Side-chain substitutions in a nanobody directed against a GRAM domain-containing protein

The binder covered a surface of the target, a GRAM domain-containing protein from the Asgard group, where β-strands lie beside the C-terminal helix. All structures and effects described here came from computation, not from experiment.

Target sequence: MFKKKSKIILEKFPEEDIIKKQVGANCFGQESKGLRQIRGNGVLILTDEELFFEYWVPEREIHIPIKSINAIEKTKWHLKKTKGRPLLKVNYFNDEGEEDSIAWWVNDVQEWVNVLERKILSS

Starting nanobody: QVQLQESGGGLVQAGGSLRLSCTASGRTDITYRVGWFRQAPGKEREFVATVLWINGNTDYADSVKGRFTISRDNAKNTVYLQMNSLKPEDTAVYYCAAQTSVIGKGEEYFDYWGQGTQVTVSS

Predicted structure:
């Protein structure tokens, strides 16, 4: 359990800017980085500007601007990995304008989908 | 609540060009993605191109990349498909479709469809 790392990650954002968060979100990786990735835990944060994830180990940040998101999905598999439960999948355009995808296990996938959809449609 | 009307179809010789238009009316403020699909006789309907209404991001089927260009004019509530270097295999009924949710990317997520416009490419 990485309580200190999670606190440091959350402190990167003012509390009033955080629309939704999950400590212990499990990232299944970015499609563009290939199939040999392993799942990693970290903190998933939604703000008005971005969907942000930071791994606990190694400390790597993933920034997905809300305006870059193409679609959201619920899926059981990502990069040939599964937890037997629905995952939150986000399809987005990267900094090079190419489509990529990323997925997480989160506690309440439908709640994340609902909040993300409202944010995407309002931006 | 979104109505779509295609125009610009017709008969053209191989190597020629056509521009399709799709004019949206009704609740166009809720439109997220607009696209073109096509169906040739005896074949399944297939994806051609999409554009995101709010930011202009585009996506294309591999079979049309480099030949077709989708664009939008939000002031006219119109999406265009410029089709260049047409081939006989492009012969199909072309449908404009709209998606009002950010959920999913596939054909099944498009809730509003036009009547279709015939494009015939002769050799």
């Amino acid at each position: 359990m990485f309580k200190k790392k999670s606190k440091i990650i959350l402190e990167k954002f003012p509390e009033e800017d955080i629309i939704k968060k999950q400590v212990g979100a499990n990232c299944f990786g970015q499609e563009s980085k290939g199939l040999r990735q392993i799942r990693g835990n970290g903190v998933l944060i939604l703000t008005d500007e971005e969907l942000f994830f930071e791994y606990w180990v190694p400390e790597r940040e993933i920034h997905i601007p809300i305006k870059s998101i193409n679609a959201i999905e619920k899926t059981k598999w990502h990069l040939k990995k599964t937890k037997g439960r629905p995952l939150l999948k986000v399809n987005y355009f990267n900094d090079e304008g190419e489509e990529d995808s990323i997925a997480w296990w989160v506690n309440d996938v439908q709640e994340w989908v609902n909040v993300l959809e409202r944010k995407i449609l309002s931006s | 609540q979104v109505q779509l009307q295609e125009s610009g179809g017709g008969l053209v010789q191989a190597g020629g060009s056509l521009r399709l238009s799709c004019t949206a009316s009704g609740r166009t403020d809720i439109t997220y993605r607009v696209g073109w699909f096509r169906q040739a006789p005896g074949k399944e309907r297939e994806f051609v191109a999409t554009v995101l209404w709010i930011n202009g991001n585009t996506d294309y089927a591999d079979s049309v990349k480099g030949r077709f260009t989708i664009s939008r004019d939000n002031a006219k509530n119109t999406v265009y498909l410029q089709m260049n270097s047409l081939k006989p295999e492009d012969t199909a009924v072309y449908y404009c479709a709209a998606q009002t949710s950010v959920i999913g990317k596939g054909e099944e997520y498009f809730d509003y469809w036009g009547q279709g416009t015939q494009v015939t490419v002769s050799s």

Residues were numbered sequentially along each chain, without an antibody numbering scheme. Each candidate was made from, and compared with, the best design so far, called the parent sequence.

(1) Against the target, the I54Y/S101T variant was predicted to perform far worse than the parent sequence. In the parent, I54 of CDR2 had grazed target I120, and S101 of CDR3 had hydrogen-bonded to target E117. The candidate could not be placed reliably. Either larger side chain may have crowded the helix.

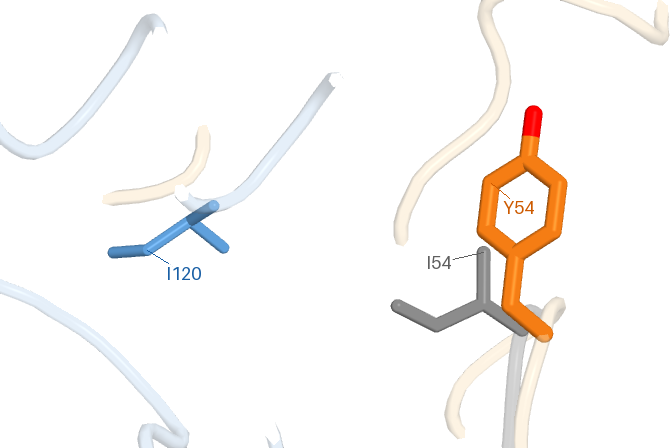
I54Y near target I120, overlaid on the earlier pose, with the old side chain gray, the new one orange and target residues blue. Each close-up shows one of several predicted models, with close polar atoms joined by dashes; only those that persist from model to model count as bonds in the text.

(2) The L52N/G104Y variant was expected to bind much less tightly than the parent sequence. L52 of CDR2 had lain lightly against target I69 and N70, while G104 of CDR3 had paired backbone to backbone with target I72. No dependable complex emerged. A tyrosine ring could have obstructed that close approach, although L52N may also have contributed.

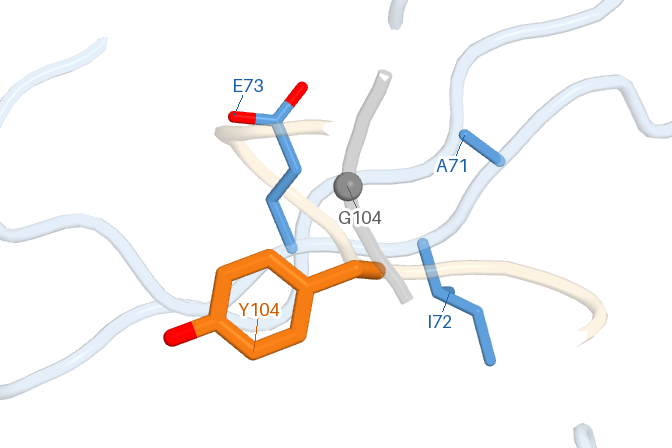
G104Y beside target A71, I72 and E73, overlaid on the earlier pose.

(3) The calculations placed N57F above the parent sequence. The CDR2 asparagine had only brushed target K67 and F93, whereas phenylalanine packed against target S68 and F93. The ring probably buried nonpolar surface that the small amide had left exposed. This candidate became the parent sequence.

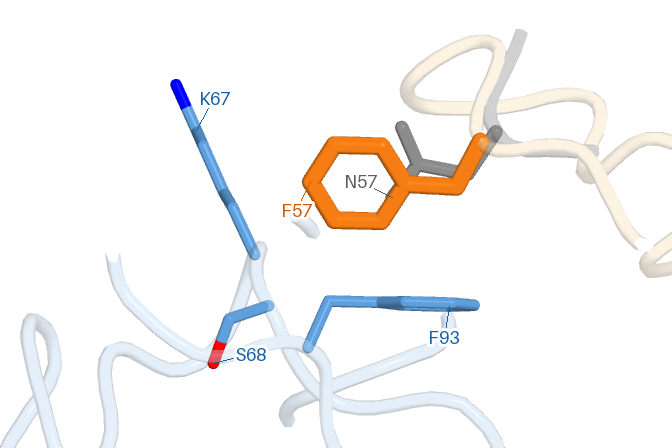
N57F with target K67, S68 and F93.

(4) With Y32V/L52W, the modelled interaction suffered. Y32 of CDR1 had hydrogen-bonded to the backbone of target I69 and N70 and packed against N70, I120 and L121; valine just reached L121. W52 packed against target N70, and binder K105 gained contact with target N91. However, binder R33 lost its bond to the N70 side chain, and binder F57 left target S68. The losses apparently outweighed the gains.

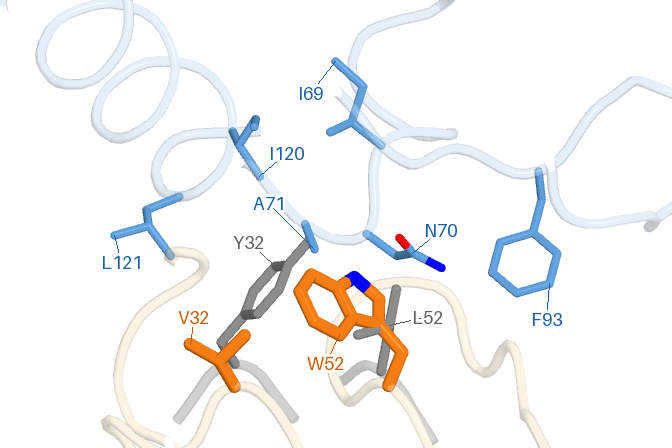
Y32V/L52W with target I69, N70, I120 and L121.

(5) Judged against the parent sequence, the predicted hold of G104T was far looser. The glycine's backbone bond to target I72 gave way to a complex with no reliable arrangement. Because this substitution stood alone, it implicated position 104 directly. Glycine has no side chain and adopts unusual backbone angles, and either property may have permitted the pairing.

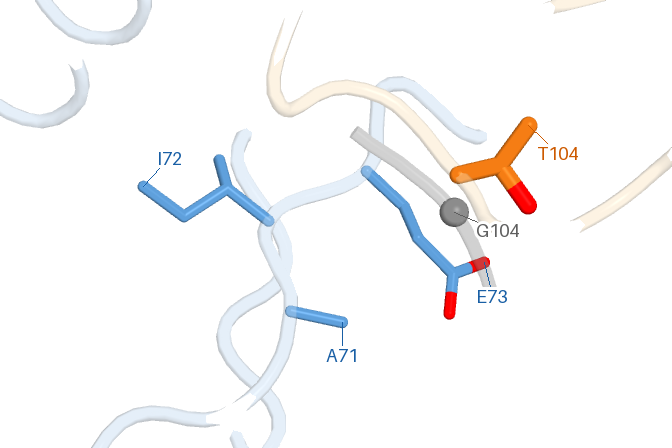
G104T beside target A71, I72 and E73.

(6) The computed effect of I30S on binding was about neutral. Neither isoleucine nor serine at this CDR1 position made lasting contact with the target, consistent with its indifference to size and polarity. The parent sequence was retained.

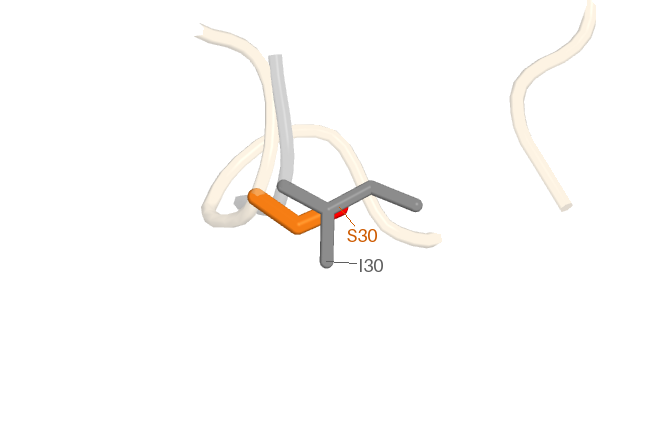
I30S, with no target residue close enough to be drawn.

(7) The R33Y/D59K variant was predicted to perform much worse than the parent sequence. R33 of CDR1 had hydrogen-bonded to both the backbone and the side chain of target N70. D59 of CDR2 had sat near the like-charged target E99, so lysine might have seemed complementary. Yet the candidate found no consistent position, possibly because tyrosine could not reproduce the arginine's bonds.

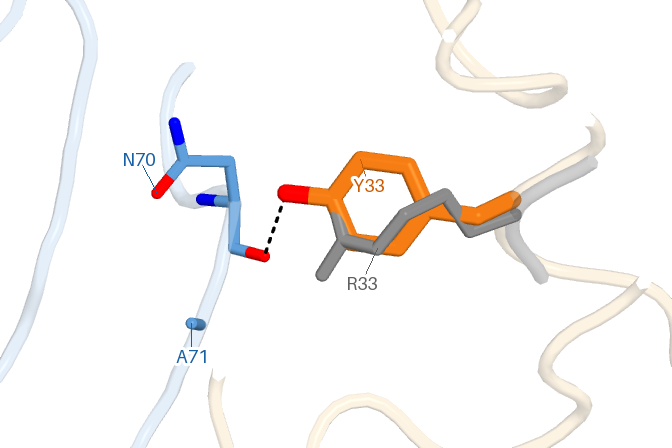
R33Y with target N70 and A71.

(8) The complex with S101I/V102I was modelled as binding far less tightly than the parent sequence. Binder S101 had bonded to target E117 through a hydroxyl that isoleucine lacks. Binder V102 had paired with the backbone of target I72 and nestled among I72, E117, I120 and L121. The candidate's placement was uncertain, and a lost bond or an overfilled pocket could have been responsible.

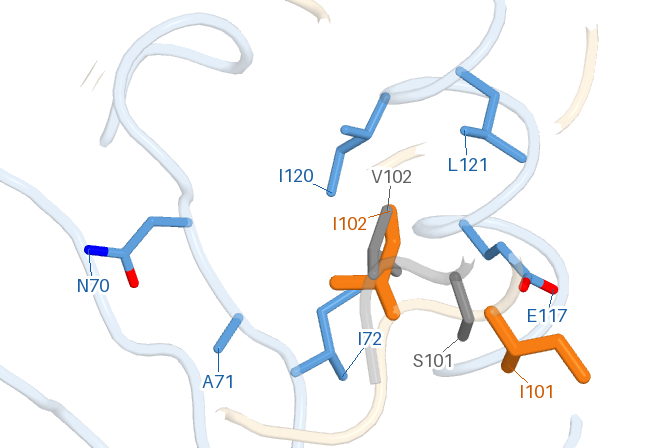
S101I/V102I with target I72, E117, I120 and L121.

(9) Computation ranked L52H/K105E far below the parent sequence. Binder L52 had been peripheral, but K105 of CDR3 had packed against target A71 and formed a salt bridge with target E99. No trustworthy complex was obtained. Replacing that attraction with repulsion was a plausible cause, though its effect was not separated from that of L52H.

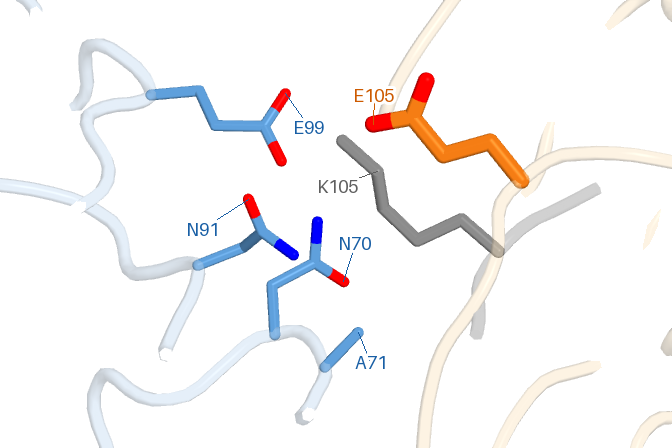
K105E near target A71 and E99, overlaid on the earlier pose.

(10) With I54K/F57N, the predicted interaction was essentially unaffected. Binder position 54 exchanged packing against target S123 for a hydrogen bond to the backbone of target L121. Asparagine at binder position 57 kept contact with target F93 but lost S68. Since phenylalanine had helped earlier, the lysine may have offset its removal. Neither substitution was kept.

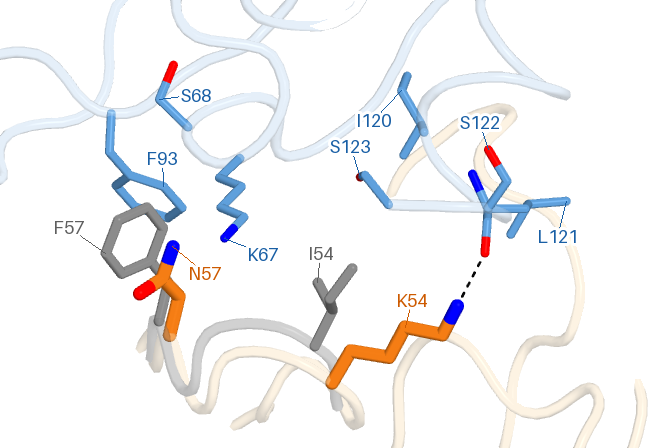
I54K/F57N with target S68, F93, L121 and S123.

(11) The modelled hold of D59E was neither appreciably firmer nor looser than that of the parent sequence. The longer side chain hydrogen-bonded to target N70 and packed against F93, but its negative charge remained near target E99. Continued repulsion may have limited the value of the new contacts, and D59 was retained.

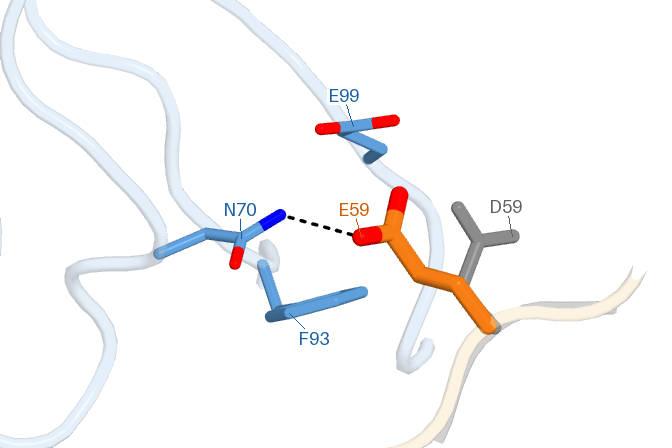
D59E with target N70, F93 and E99.

(12) The expected effect of I103F on binding was negative. Isoleucine at this CDR3 position had packed against target I72, and phenylalanine extended the contact to E73 and V113. The contacts alone did not explain the decline; the ring may have strained the loop between its backbone bonds to the target.

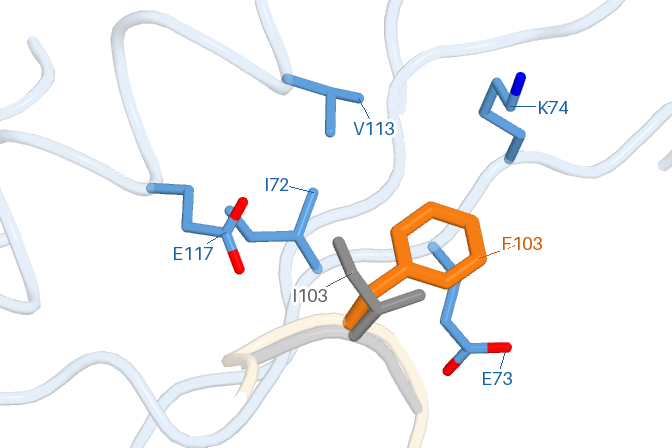
I103F with target I72, E73 and V113.

(13) Against the target, R33Y/T58V was computed to perform far worse than the parent sequence. T58 of CDR2 had merely skimmed target F93, whereas binder R33 had bonded to target N70. The model settled on no clear arrangement. A second such result with R33Y pointed to the arginine, although it was never replaced alone.

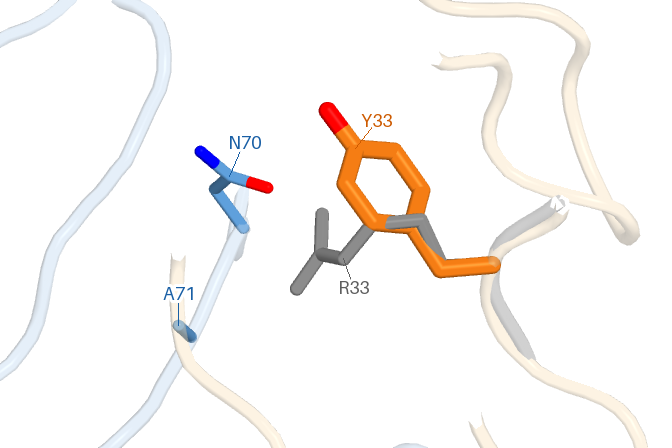
R33Y beside target N70 and A71, overlaid on the earlier pose.

(14) The Y32K/N55R variant was predicted to bind more tightly than the parent sequence. Binder K32 kept only the tyrosine's packing against target L121. In CDR2, R55 preserved the asparagine's bond to the backbone of target K67, packed against that residue, and added bonds to target S123 and the I120 backbone. Binder F57 reached target N70, and binder I103 shifted from target I72 to V113, while binder S101 and V102 lost contact with target E117 and L121, respectively. Arginine's reach plausibly compensated for the losses, but the substitutions were not separated. Both entered the parent sequence.

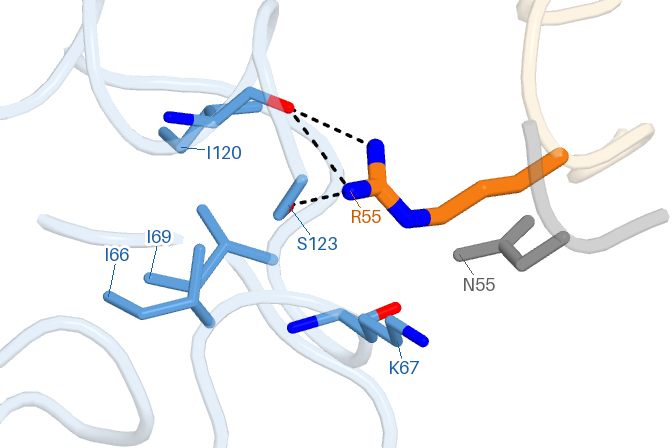
N55R with target K67, I120 and S123.

(15) The calculations put I30S/W53L above the parent sequence. Neither position, in CDR1 and CDR2 respectively, touched the target steadily before or after, although binder K105 gained packing against target N91. I30S had been neutral in an earlier parent, so W53L may have acted indirectly on loop shape, but the contacts left the gain largely unexplained. Both were carried forward.

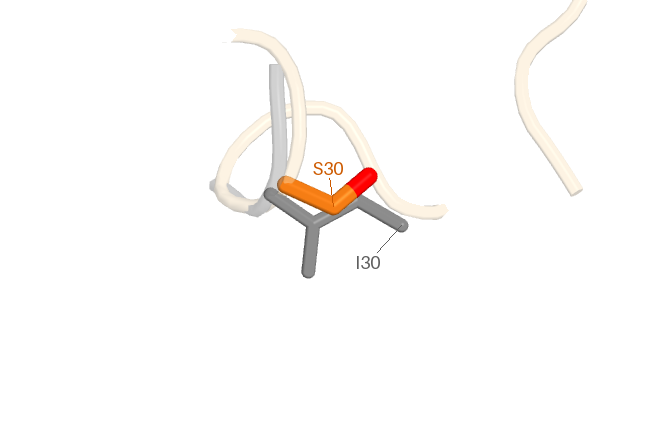
I30S, with no target residue within drawing range.

(16) With R55N/V102F, the modelled interaction suffered severely. Binder R55 had packed against target K67 and bonded to the backbone and side chain of S123. Binder V102 had made backbone bonds to target I72 and E117 while packing against E117 and I120. The candidate had no well-defined position. Phenylalanine may have been too large for this site, but the arginine was lost as well.

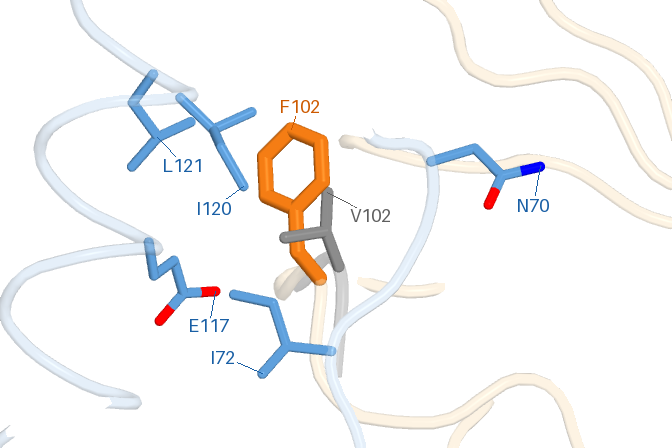
V102F with target I72, E117, I120 and L121.

(17) Relative to the parent sequence, the predicted hold of R55N/F57N was much looser. Binder N55 bonded to the backbone of target K67 but did not reach S123. Binder position 57, previously spread over target K67, S68, N70 and F93, retained only F93. Binder I103 regained contact with target I72, evidently too little to compensate. The starting design had carried both asparagines, but with Y32 to supply other bonds.

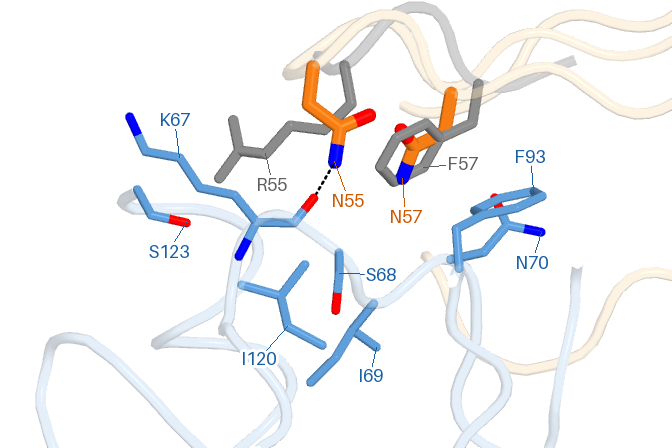
R55N/F57N with target K67, S68, N70, F93 and S123.

(18) The computed effect of R55K on binding was negative. Lysine still packed against target K67 and bonded to the S123 side chain, but lost the bond to its backbone. Positive charge alone thus seemed insufficient; arginine's broad guanidinium group could probably engage more acceptors at once.

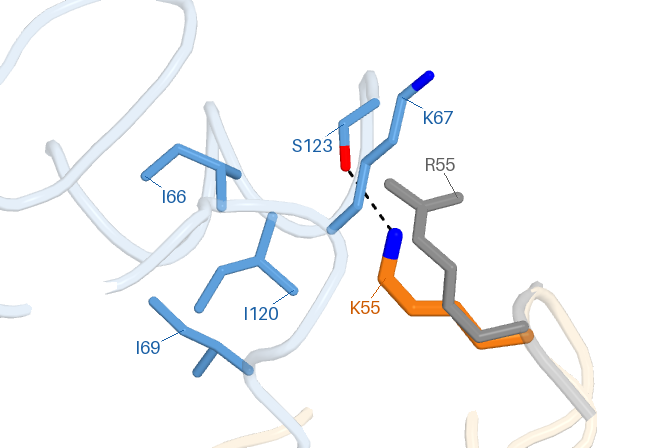
R55K with target K67, I120 and S123.

The best design overall was candidate 15, carrying I30S/Y32K/W53L/N55R/N57F. It was predicted to bind far better than the starting nanobody, with a confidently modelled interface.

Final nanobody: QVQLQESGGGLVQAGGSLRLSCTASGRTDSTKRVGWFRQAPGKEREFVATVLLIRGFTDYADSVKGRFTISRDNAKNTVYLQMNSLKPEDTAVYYCAAQTSVIGKGEEYFDYWGQGTQVTVSS

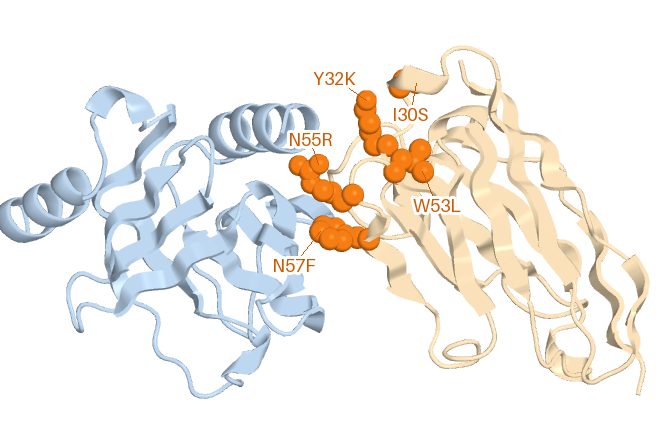
The whole final complex, with the target pale blue, the binder pale orange and side chains differing from the start as orange spheres.

The predictions favored a binder whose CDR3 paired with the backbone of target I72, using glycine at 104 and compact aliphatic residues at 102 and 103 against the helix at V113, E117 and I120. Around this core, they favored arginine at binder position 33 for hydrogen bonds to target N70, lysine at 105 opposite target E99, arginine at 55 spanning target K67 and S123, and an aromatic ring at 57 over target S68 and F93. Binder K32 and I54 covered target L121, while positions 30 and 59 tolerated the single substitutions tried.

The clearest changes to avoid were a side chain at 104, a bulky ring at 103 and lysine in place of arginine at 55. Enlarging 101 or 102, replacing R33 and reversing the charge at 105 were also disfavored, although that evidence came only from paired substitutions.